# Shaping a minibinder for pyridoxamine 5'-phosphate oxidase

The target is pyridoxamine 5'-phosphate oxidase from Streptomyces longwoodensis.

Target sequence: MYRNDGFRELDRQECLRLMAEVPVGRIVHTRGALPAVLPVNFCLEPDGTVVLRTAAGSELVRAVDGTVVAFEVDDIDAVRQSGWSVVVTGTASVVTDPEEHERLVRTGPRSWAPSPREVFLHVSSDLVTGRELVGGRSLYGLDRQ

Starting binder, 67 residues: NKAIQKMIRDLKKDIGKILDAIDKVENGEADPDDEDDQFAGWTLEELKEKLGDVKVQLAALIALANQ

Predicted complex (target, then binder):
């Protein structure tokens, strides 16, 4: 790993732990020939599966169900020039098992814009990559006599 | 790469589901009110477009797996 660029590679366990600290990520996919990105609420299952909650029949659901997508999560402090980012790449699918759906209604991600009919999407964590931005603030910035 | 192979398997499975949905629409057997059918209410053109999109992604993943 080349480290003189100001960041450090994270392993899977570190990535999943950090993702659990924030409630919003971005689902990244291709709609036709063009890239598309949408911020969404999410949670992680214990096995690292990403769970989203969105409107049934939405353009998002129709575009991503049964395809490979990426899901990005970060927490960057621009002032301290520190933080991390994680990308999960895997297959997206709608949760169709009624028992799993009911469990997710109780324990899954909350909708910020509630809809009368909602579904849950899984994104499998087949490939997980992450980077930590190592803070760049110089101690030489402190005044010395 | 095991993650890429899993994605390939997943996409092949999804292609099969899309082909089954196309067959149902073409045979007049599709039920637009079937709550268990992920493609309920989809038109033939929408299904064919989806099939094309997934096939492009699959072909790219197969090419990547062979490098």
């Amino acid at each position: 790993m080349y480290r003189n660029d100001g960041f450090r590679e994270l392993d899977r366990q570190e990535c999943l732990r950090l993702m659990a600290e924030v409630p919003v990520g971005r689902i990244v996919h291709t709609r036709g020939a063009l890239p598309a990105v949408l911020p969404v609420n999410f949670c992680l299952e214990p096995d690292g599966t990403v769970v989203l909650r969105t409107a049934a029949g939405s353009e998002l659901v129709r575009a991503v169900d049964g395809t490979v997508v990426a899901f990005e999560v970060d927490d960057i402090d621009a002032v301290r020039q520190s933080g991390w980012s994680v990308v999960v790449t895997g297959t997206a699918s709608v949760v169709t098992d009624p028992e799993e759906h009911e469990r997710l209604v109780r324990t899954g991600p909350r909708s910020w814009a509630p809809s009368p009919r909602e579904v849950f999407l899984h994104v499998s964590s087949d490939l997980v990559t992450g980077r930590e931005l190592v803070g760049g603030r110089s101690l030489y910035g402190l005044d010395r006599q | 790469n095991k993650a890429i192979q899993k994605m390939i398997r997943d996409l092949k499975k999804d292609i099969g589901k899309i082909l089954d949905a196309i067959d149902k629409v073409e045979n007049g057997e599709a039920d637009p009110d079937d709550e268990d059918d992920q493609f309920a209410g989809w038109t033939l053109e929408e299904l064919k477009e989806k099939l094309g999109d997934v096939k492009v992604q699959l072909a790219a993943l197969i090419a990547l797996a062979n490098q």

All structures and outcomes here are computed predictions, not measurements.

The binder's first helix lies across target strands carrying Val68, Thr91, Asp126 and Leu127. Its second helix and connecting loop meet the stretch from target Arg62 to Val68. Each variant is compared with the template, the best design so far. Residues are the binder's unless marked as the target's.

## The helices along the target's strands

In helix 1, Lys6 forms a salt bridge with target Asp126. In helix 2, Gln57 hydrogen-bonds to target Val68's backbone, and Leu61 grazes that valine. Should we expect K6H+Q57N+L61V to alter binding? Yes, the prediction worsens. Asn57 keeps the hydrogen bond, but Val61 loses touch and His6 only brushes target Asp126. The missing salt bridge is a plausible cause.

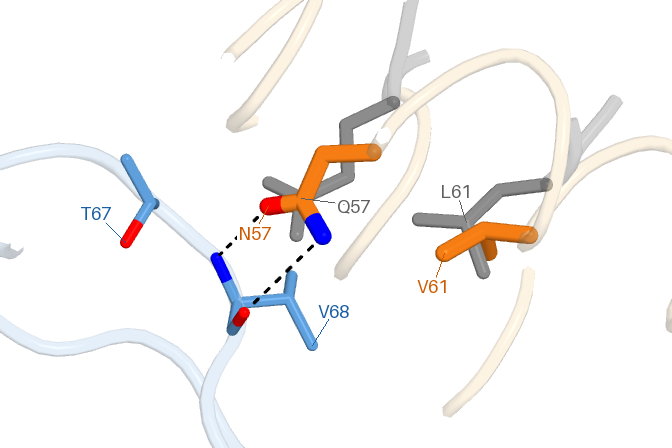
Q57N and L61V near target Thr67 and Val68, with old side chains gray, new ones orange and target residues blue. In every panel, a dashed line is a polar contact in that particular model; the text goes by what most predictions agree on, which may be fewer bonds.

Lys50, in helix 2, hydrogen-bonds to the backbone of target Arg62, Ala63 and Asp65. Is K6L+K50Y, which also replaces the bridging Lys6, a stronger binder? No, it is predicted to be far weaker, with no reliable placement. Lysine's ammonium group can serve several carbonyls at once, which tyrosine probably cannot imitate.

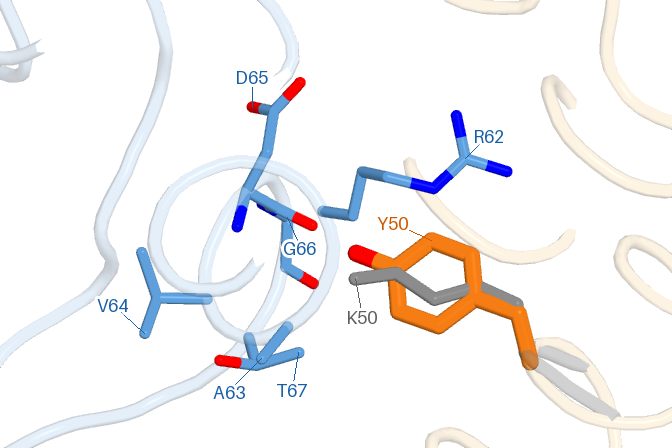
K50Y beside target Arg62 through Thr67, overlaid on the template's pose.

Along helix 1, Ala3 rests on target Asp126 and Leu127, Asp10 hydrogen-bonds to target Thr91, and Asp14 lies against target Gly66. What follows from A3V+D10E+D14P? Probably stronger engagement, and this becomes the template. Val3 and Pro14 keep the packing, while Glu10 loses the hydrogen bond but escapes target Asp126's like charge. Glu49 and Asp53 gain backbone bonds to target Gly32, though Gln38 releases target Asp65. Reduced repulsion may contribute.

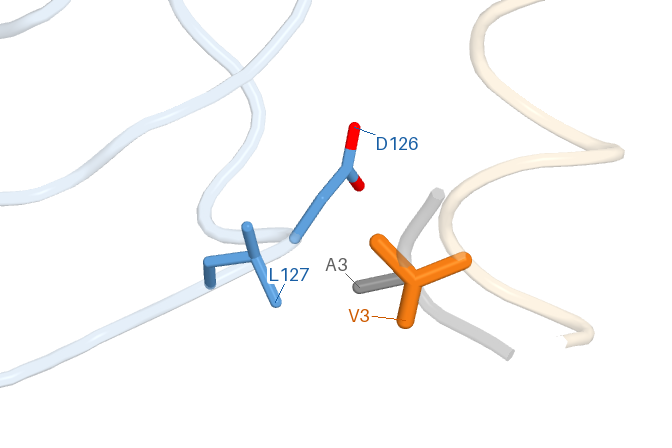
A3V beside target Asp126 and Leu127.

Leu47, in helix 2, has no lasting target contact, whereas Lys50 holds the target's backbone. Does L47A+K50F bind better or worse? Far worse in the prediction, which finds no dependable arrangement. Phenylalanine cannot donate lysine's hydrogen bonds, and shrinking Leu47 may loosen the binder's own fold.

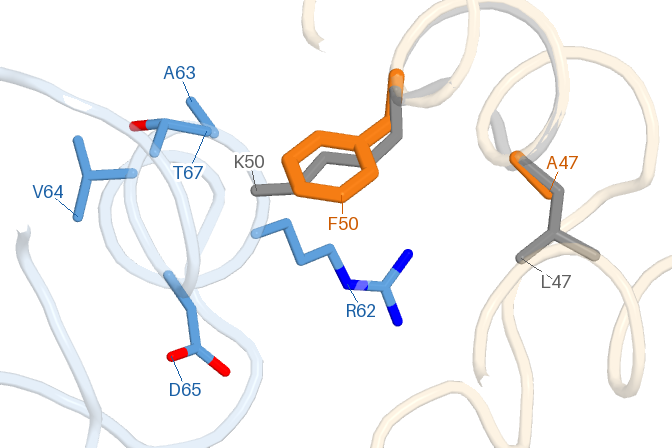
K50F and L47A near target Arg62 through Asp65 and Thr67, overlaid on the template's pose.

## The surface around target Arg62 and Val68

Trp42, in the loop, leans on target Arg62, and Gln57 bonds to target Val68. Should W42E+Q57N leave binding intact? No, predicted binding falls sharply and the placement becomes uncertain. Asn57 kept its contacts earlier, so suspicion falls on Glu42: an opposite charge may not replace a broad ring against arginine.

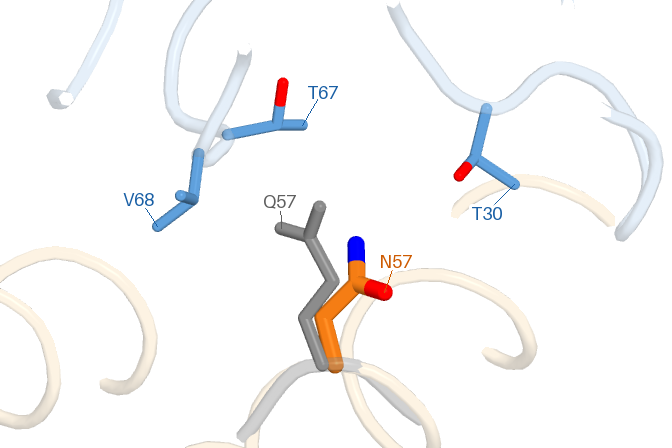
Q57N near target Thr30, Thr67 and Val68, overlaid on the template's pose.

Glu10 touches target Thr91, and Leu11, also in helix 1, covers target Thr67 and Val68. Lys50 bonds to the target's backbone, as does Asp53 of helix 2, at target Gly32 and Ala33. Is E10I+L11N+K50L+D53E stronger? No, it is predicted to be much weaker, without a settled fit. Losing both Leu11's nonpolar surface and Lys50's bonds could explain this.

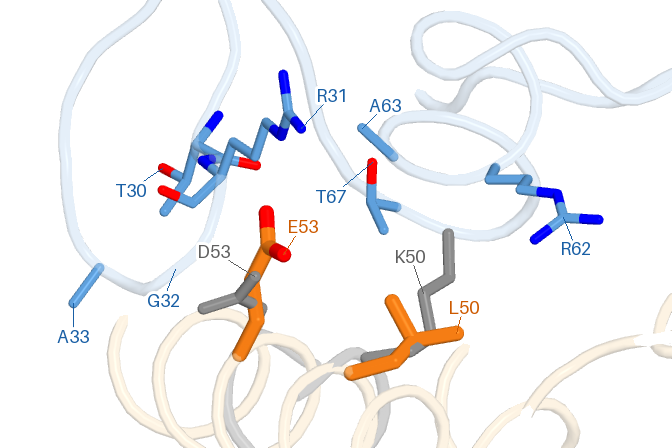
K50L and D53E near target Thr30 through Ala33, Arg62, Ala63 and Thr67, overlaid on the template's pose.

On helix 2, Glu46 forms a salt bridge with target Arg62, while Asp53 and Gln57 bond to the target's backbone. What would E46I+D53A+Q57L do? Probably weaken engagement greatly; no convincing complex emerges. Three polar links disappear together, and their separate costs are unknown.

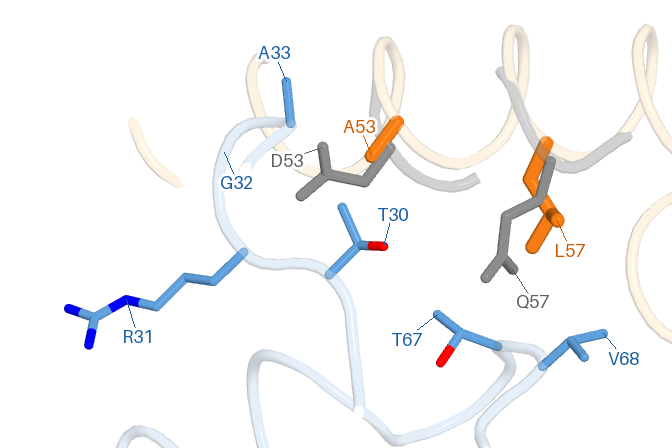
Q57L and D53A near target Thr30 through Ala33, Thr67 and Val68, overlaid on the template's pose.

Pro14 sits on target Gly66, Trp42 on target Arg62, and Gln57 on target Val68. Is P14H+W42E+Q57L better or worse? Much worse, by prediction. The binder moves: His14 meets target Pro98 and Glu102, Leu57 meets target His101, and Glu42 finds no stable partner. The original site presumably loses too much support.

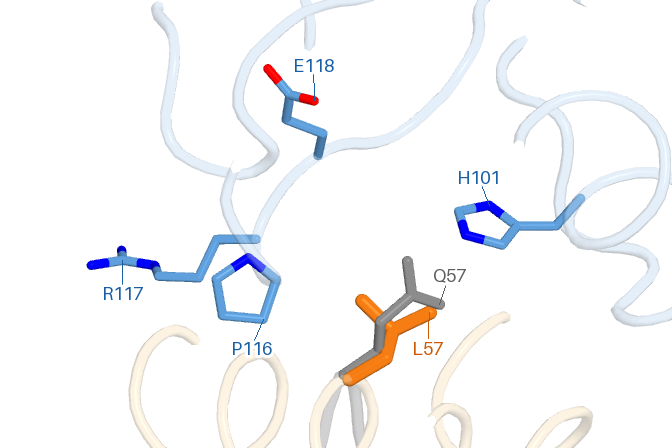
Q57L near target His101, Pro116, Arg117 and Glu118, with the old binder overlaid on the new pose.

## The contact face from target Thr30 to Leu127

Met7, in helix 1, covers target Val68, Thr89 and Leu127, and Pro14 touches target Gly66. Should we expect M7W+P14Q to alter binding? Yes, the prediction improves, making this the template. Trp7 trades target Leu127 for Gly90 and Asp126, hydrogen-bonding to the latter. Gln14 bonds to target Asp65's backbone, as does Gln38, and Glu10 bonds to target Thr91, though near Asp126 again. The added hydrogen bonds may account for the gain.

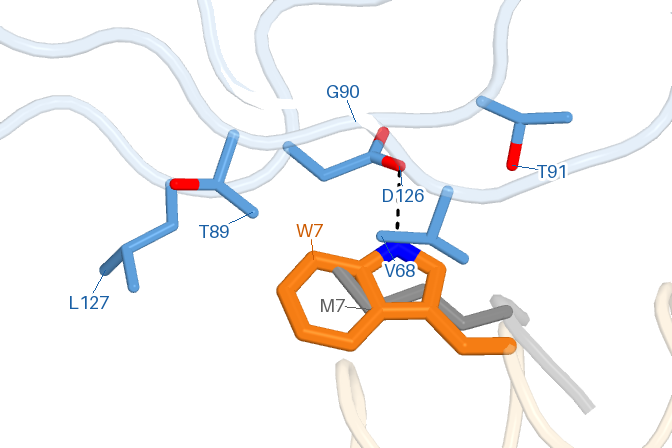
M7W among target Val68, Thr89, Gly90, Thr91, Asp126 and Leu127.

Val3 and Trp7 touch target Asp126, Glu10 bonds to target Thr91, and Asp53 bonds to target Gly32 and Ala33. Is V3A+W7M+E10D+D53L stronger? Yes, it is predicted to be stronger and becomes the template. Ala3 and Met7 regain target Leu127, and Asp10 keeps the hydrogen bond. Leu53 gives up the backbone bonds to lie against target Thr30. Nonpolar packing may outweigh the lost bonds, though no change is tested alone.

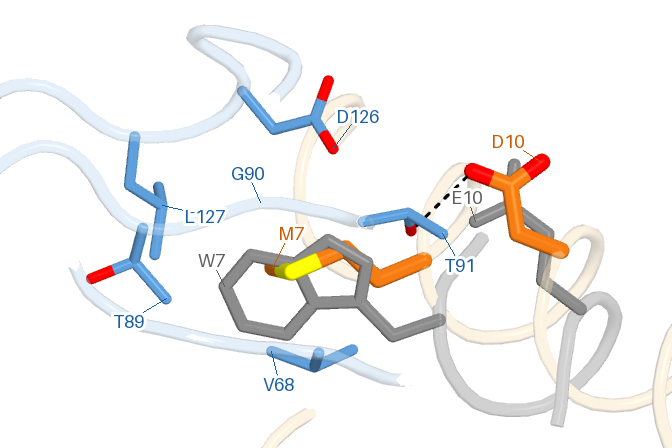
W7M and E10D near target Val68, Thr89, Gly90, Thr91, Asp126 and Leu127.

Gln14, Glu46 and Gln57 make polar links to target Asp65, Arg62 and Val68, respectively. What follows from Q14P+E46T+Q57L? Probably far weaker engagement, with no trustworthy placement. Proline was accommodated before, so the lost salt bridge and Gln57 hydrogen bond are likelier causes.

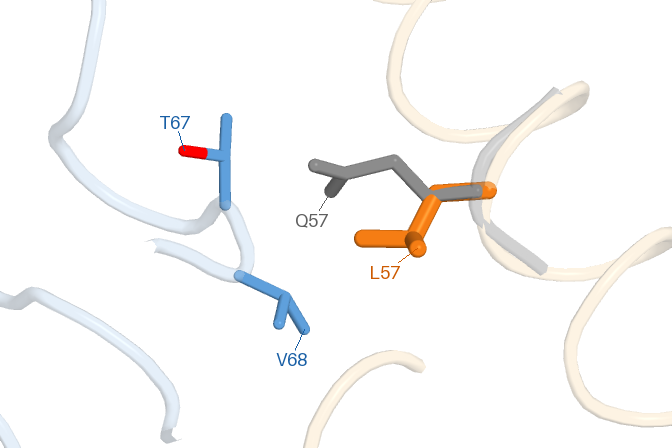
Q57L beside target Thr67 and Val68, overlaid on the template's pose.

Leu11 covers target Thr67 and Val68, and Glu46 pairs with target Arg62. Does L11K+E46K bind better or worse? Far worse in the model, which cannot place it with confidence. One lysine would bring charge into a nonpolar contact, and the other would face a like-charged arginine.

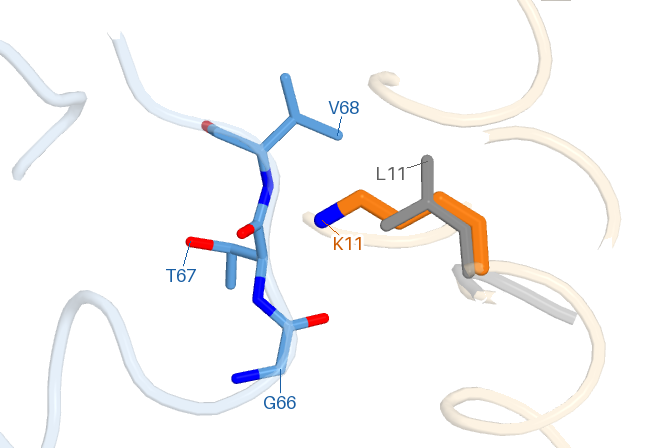
L11K near target Gly66, Thr67 and Val68, overlaid on the template's pose.

## Around target Asp65 and its neighbors

Gln14 bonds to target Asp65's backbone, and Gln38, in the loop, bonds to both its backbone and side chain. Should Q14R+Q38L leave binding intact? No, predicted binding weakens. Arg14 makes a salt bridge with target Asp65, but Leu38 hardly reaches it. The new charge pair apparently does not repay the glutamines' hydrogen bonds.

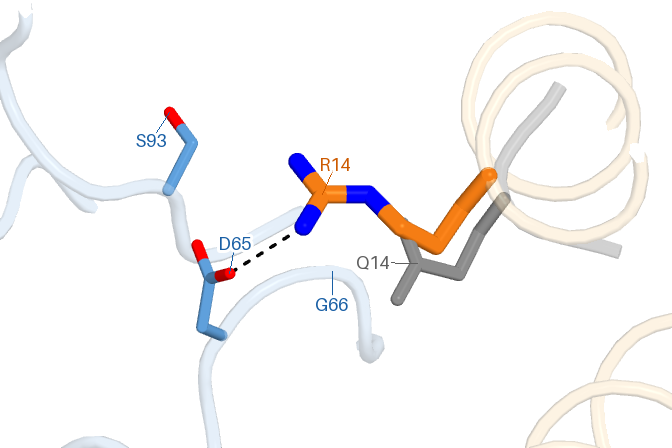
Q14R near target Asp65, Gly66 and Ser93.

Ala3 rests on target Asp126 and Leu127, Leu11 covers target Thr67 and Val68, Gln38 holds target Asp65, and Leu61 skims target Val68. Is A3G+L11D+Q38E+L61Y stronger? No, it is predicted to be far weaker, and its position is unresolved. Asp11 would bury a charge, while Glu38 could repel target Asp65.

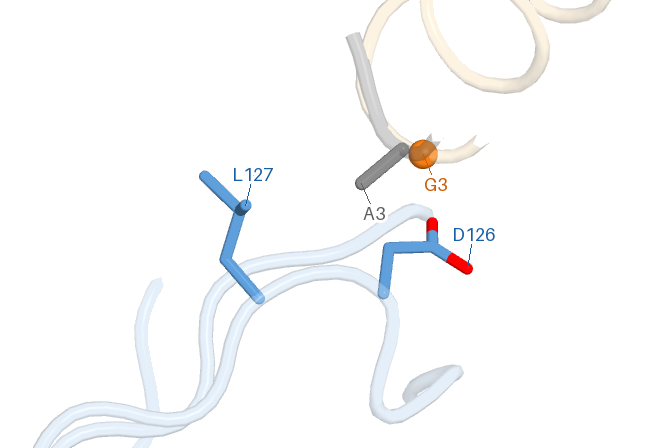
A3G beside target Asp126 and Leu127, overlaid on the template's pose.

Glu46 pairs with target Arg62, nearby Glu49 brushes target Gly32, and Lys50 bonds to the backbone of target Arg62 and Asp65. What would E46L+E49R+K50Y do? Probably weaken engagement severely; no credible fit appears. Both polar holds on target Arg62 go at once, a likely explanation.

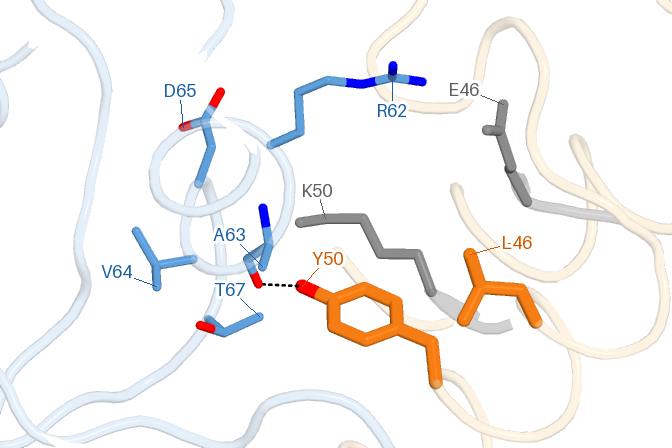
K50Y and E46L near target Arg62 through Asp65 and Thr67.

Asn1, at the binder's tip, grazes target Leu127. Met7 covers target Val68, Asp126 and Leu127, Trp42 leans on target Arg62, and Gln57 bonds to target Val68. Is N1Y+M7K+W42Q+Q57V better or worse? Far worse, as computed, with no secure placement. Lys7 would put charge on a largely nonpolar patch, while the ring at 42 and hydrogen bond at 57 vanish, so the cause remains ambiguous.

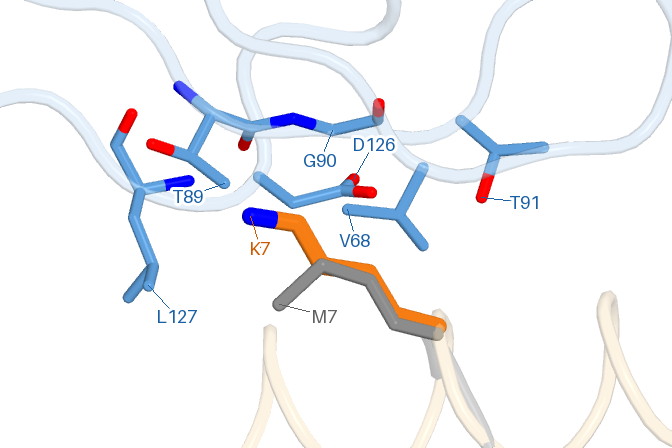
M7K among target Val68, Thr89, Gly90, Thr91, Asp126 and Leu127, overlaid on the template's pose.

## What this target favors

The best design is the template produced by V3A+W7M+E10D+D53L: NKAIQKMIRDLKKQIGKILDAIDKVENGEADPDDEDDQFAGWTLEELKEKLGLVKVQLAALIALANQ

It differs from the start only by D14Q+D53L, yet its predicted binding is far better and its interface is confidently modelled.

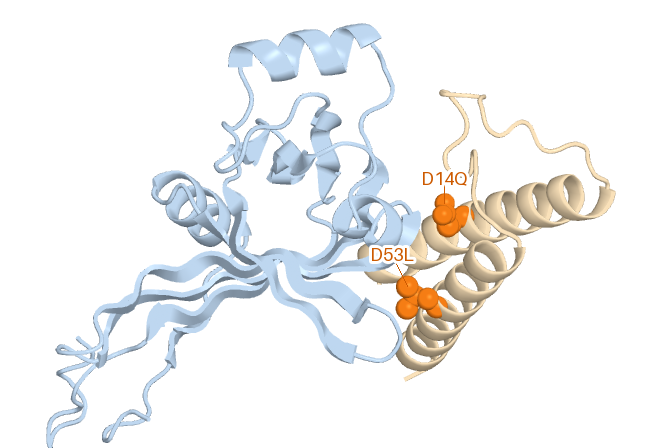
The whole final complex, with the target pale blue, the binder pale orange and side chains that differ from the start as orange spheres.

The predictions favor nonpolar side chains over the target's strands: a small one at 3, methionine or tryptophan at 7, and leucine at 11 and 53. Around these, they favor Lys6 for target Asp126, Asp10 for target Thr91, and glutamines at 14 and 38 for target Asp65. Trp42 and Glu46 flank target Arg62, while Lys50 and Gln57 supply hydrogen bonds to exposed target backbone.

They argue against charge at 7 or 11, losing the ring at 42, and nonpolar or aromatic replacements at 46, 50 or 57. Because every variant combines changes, these preferences for individual positions remain inferences.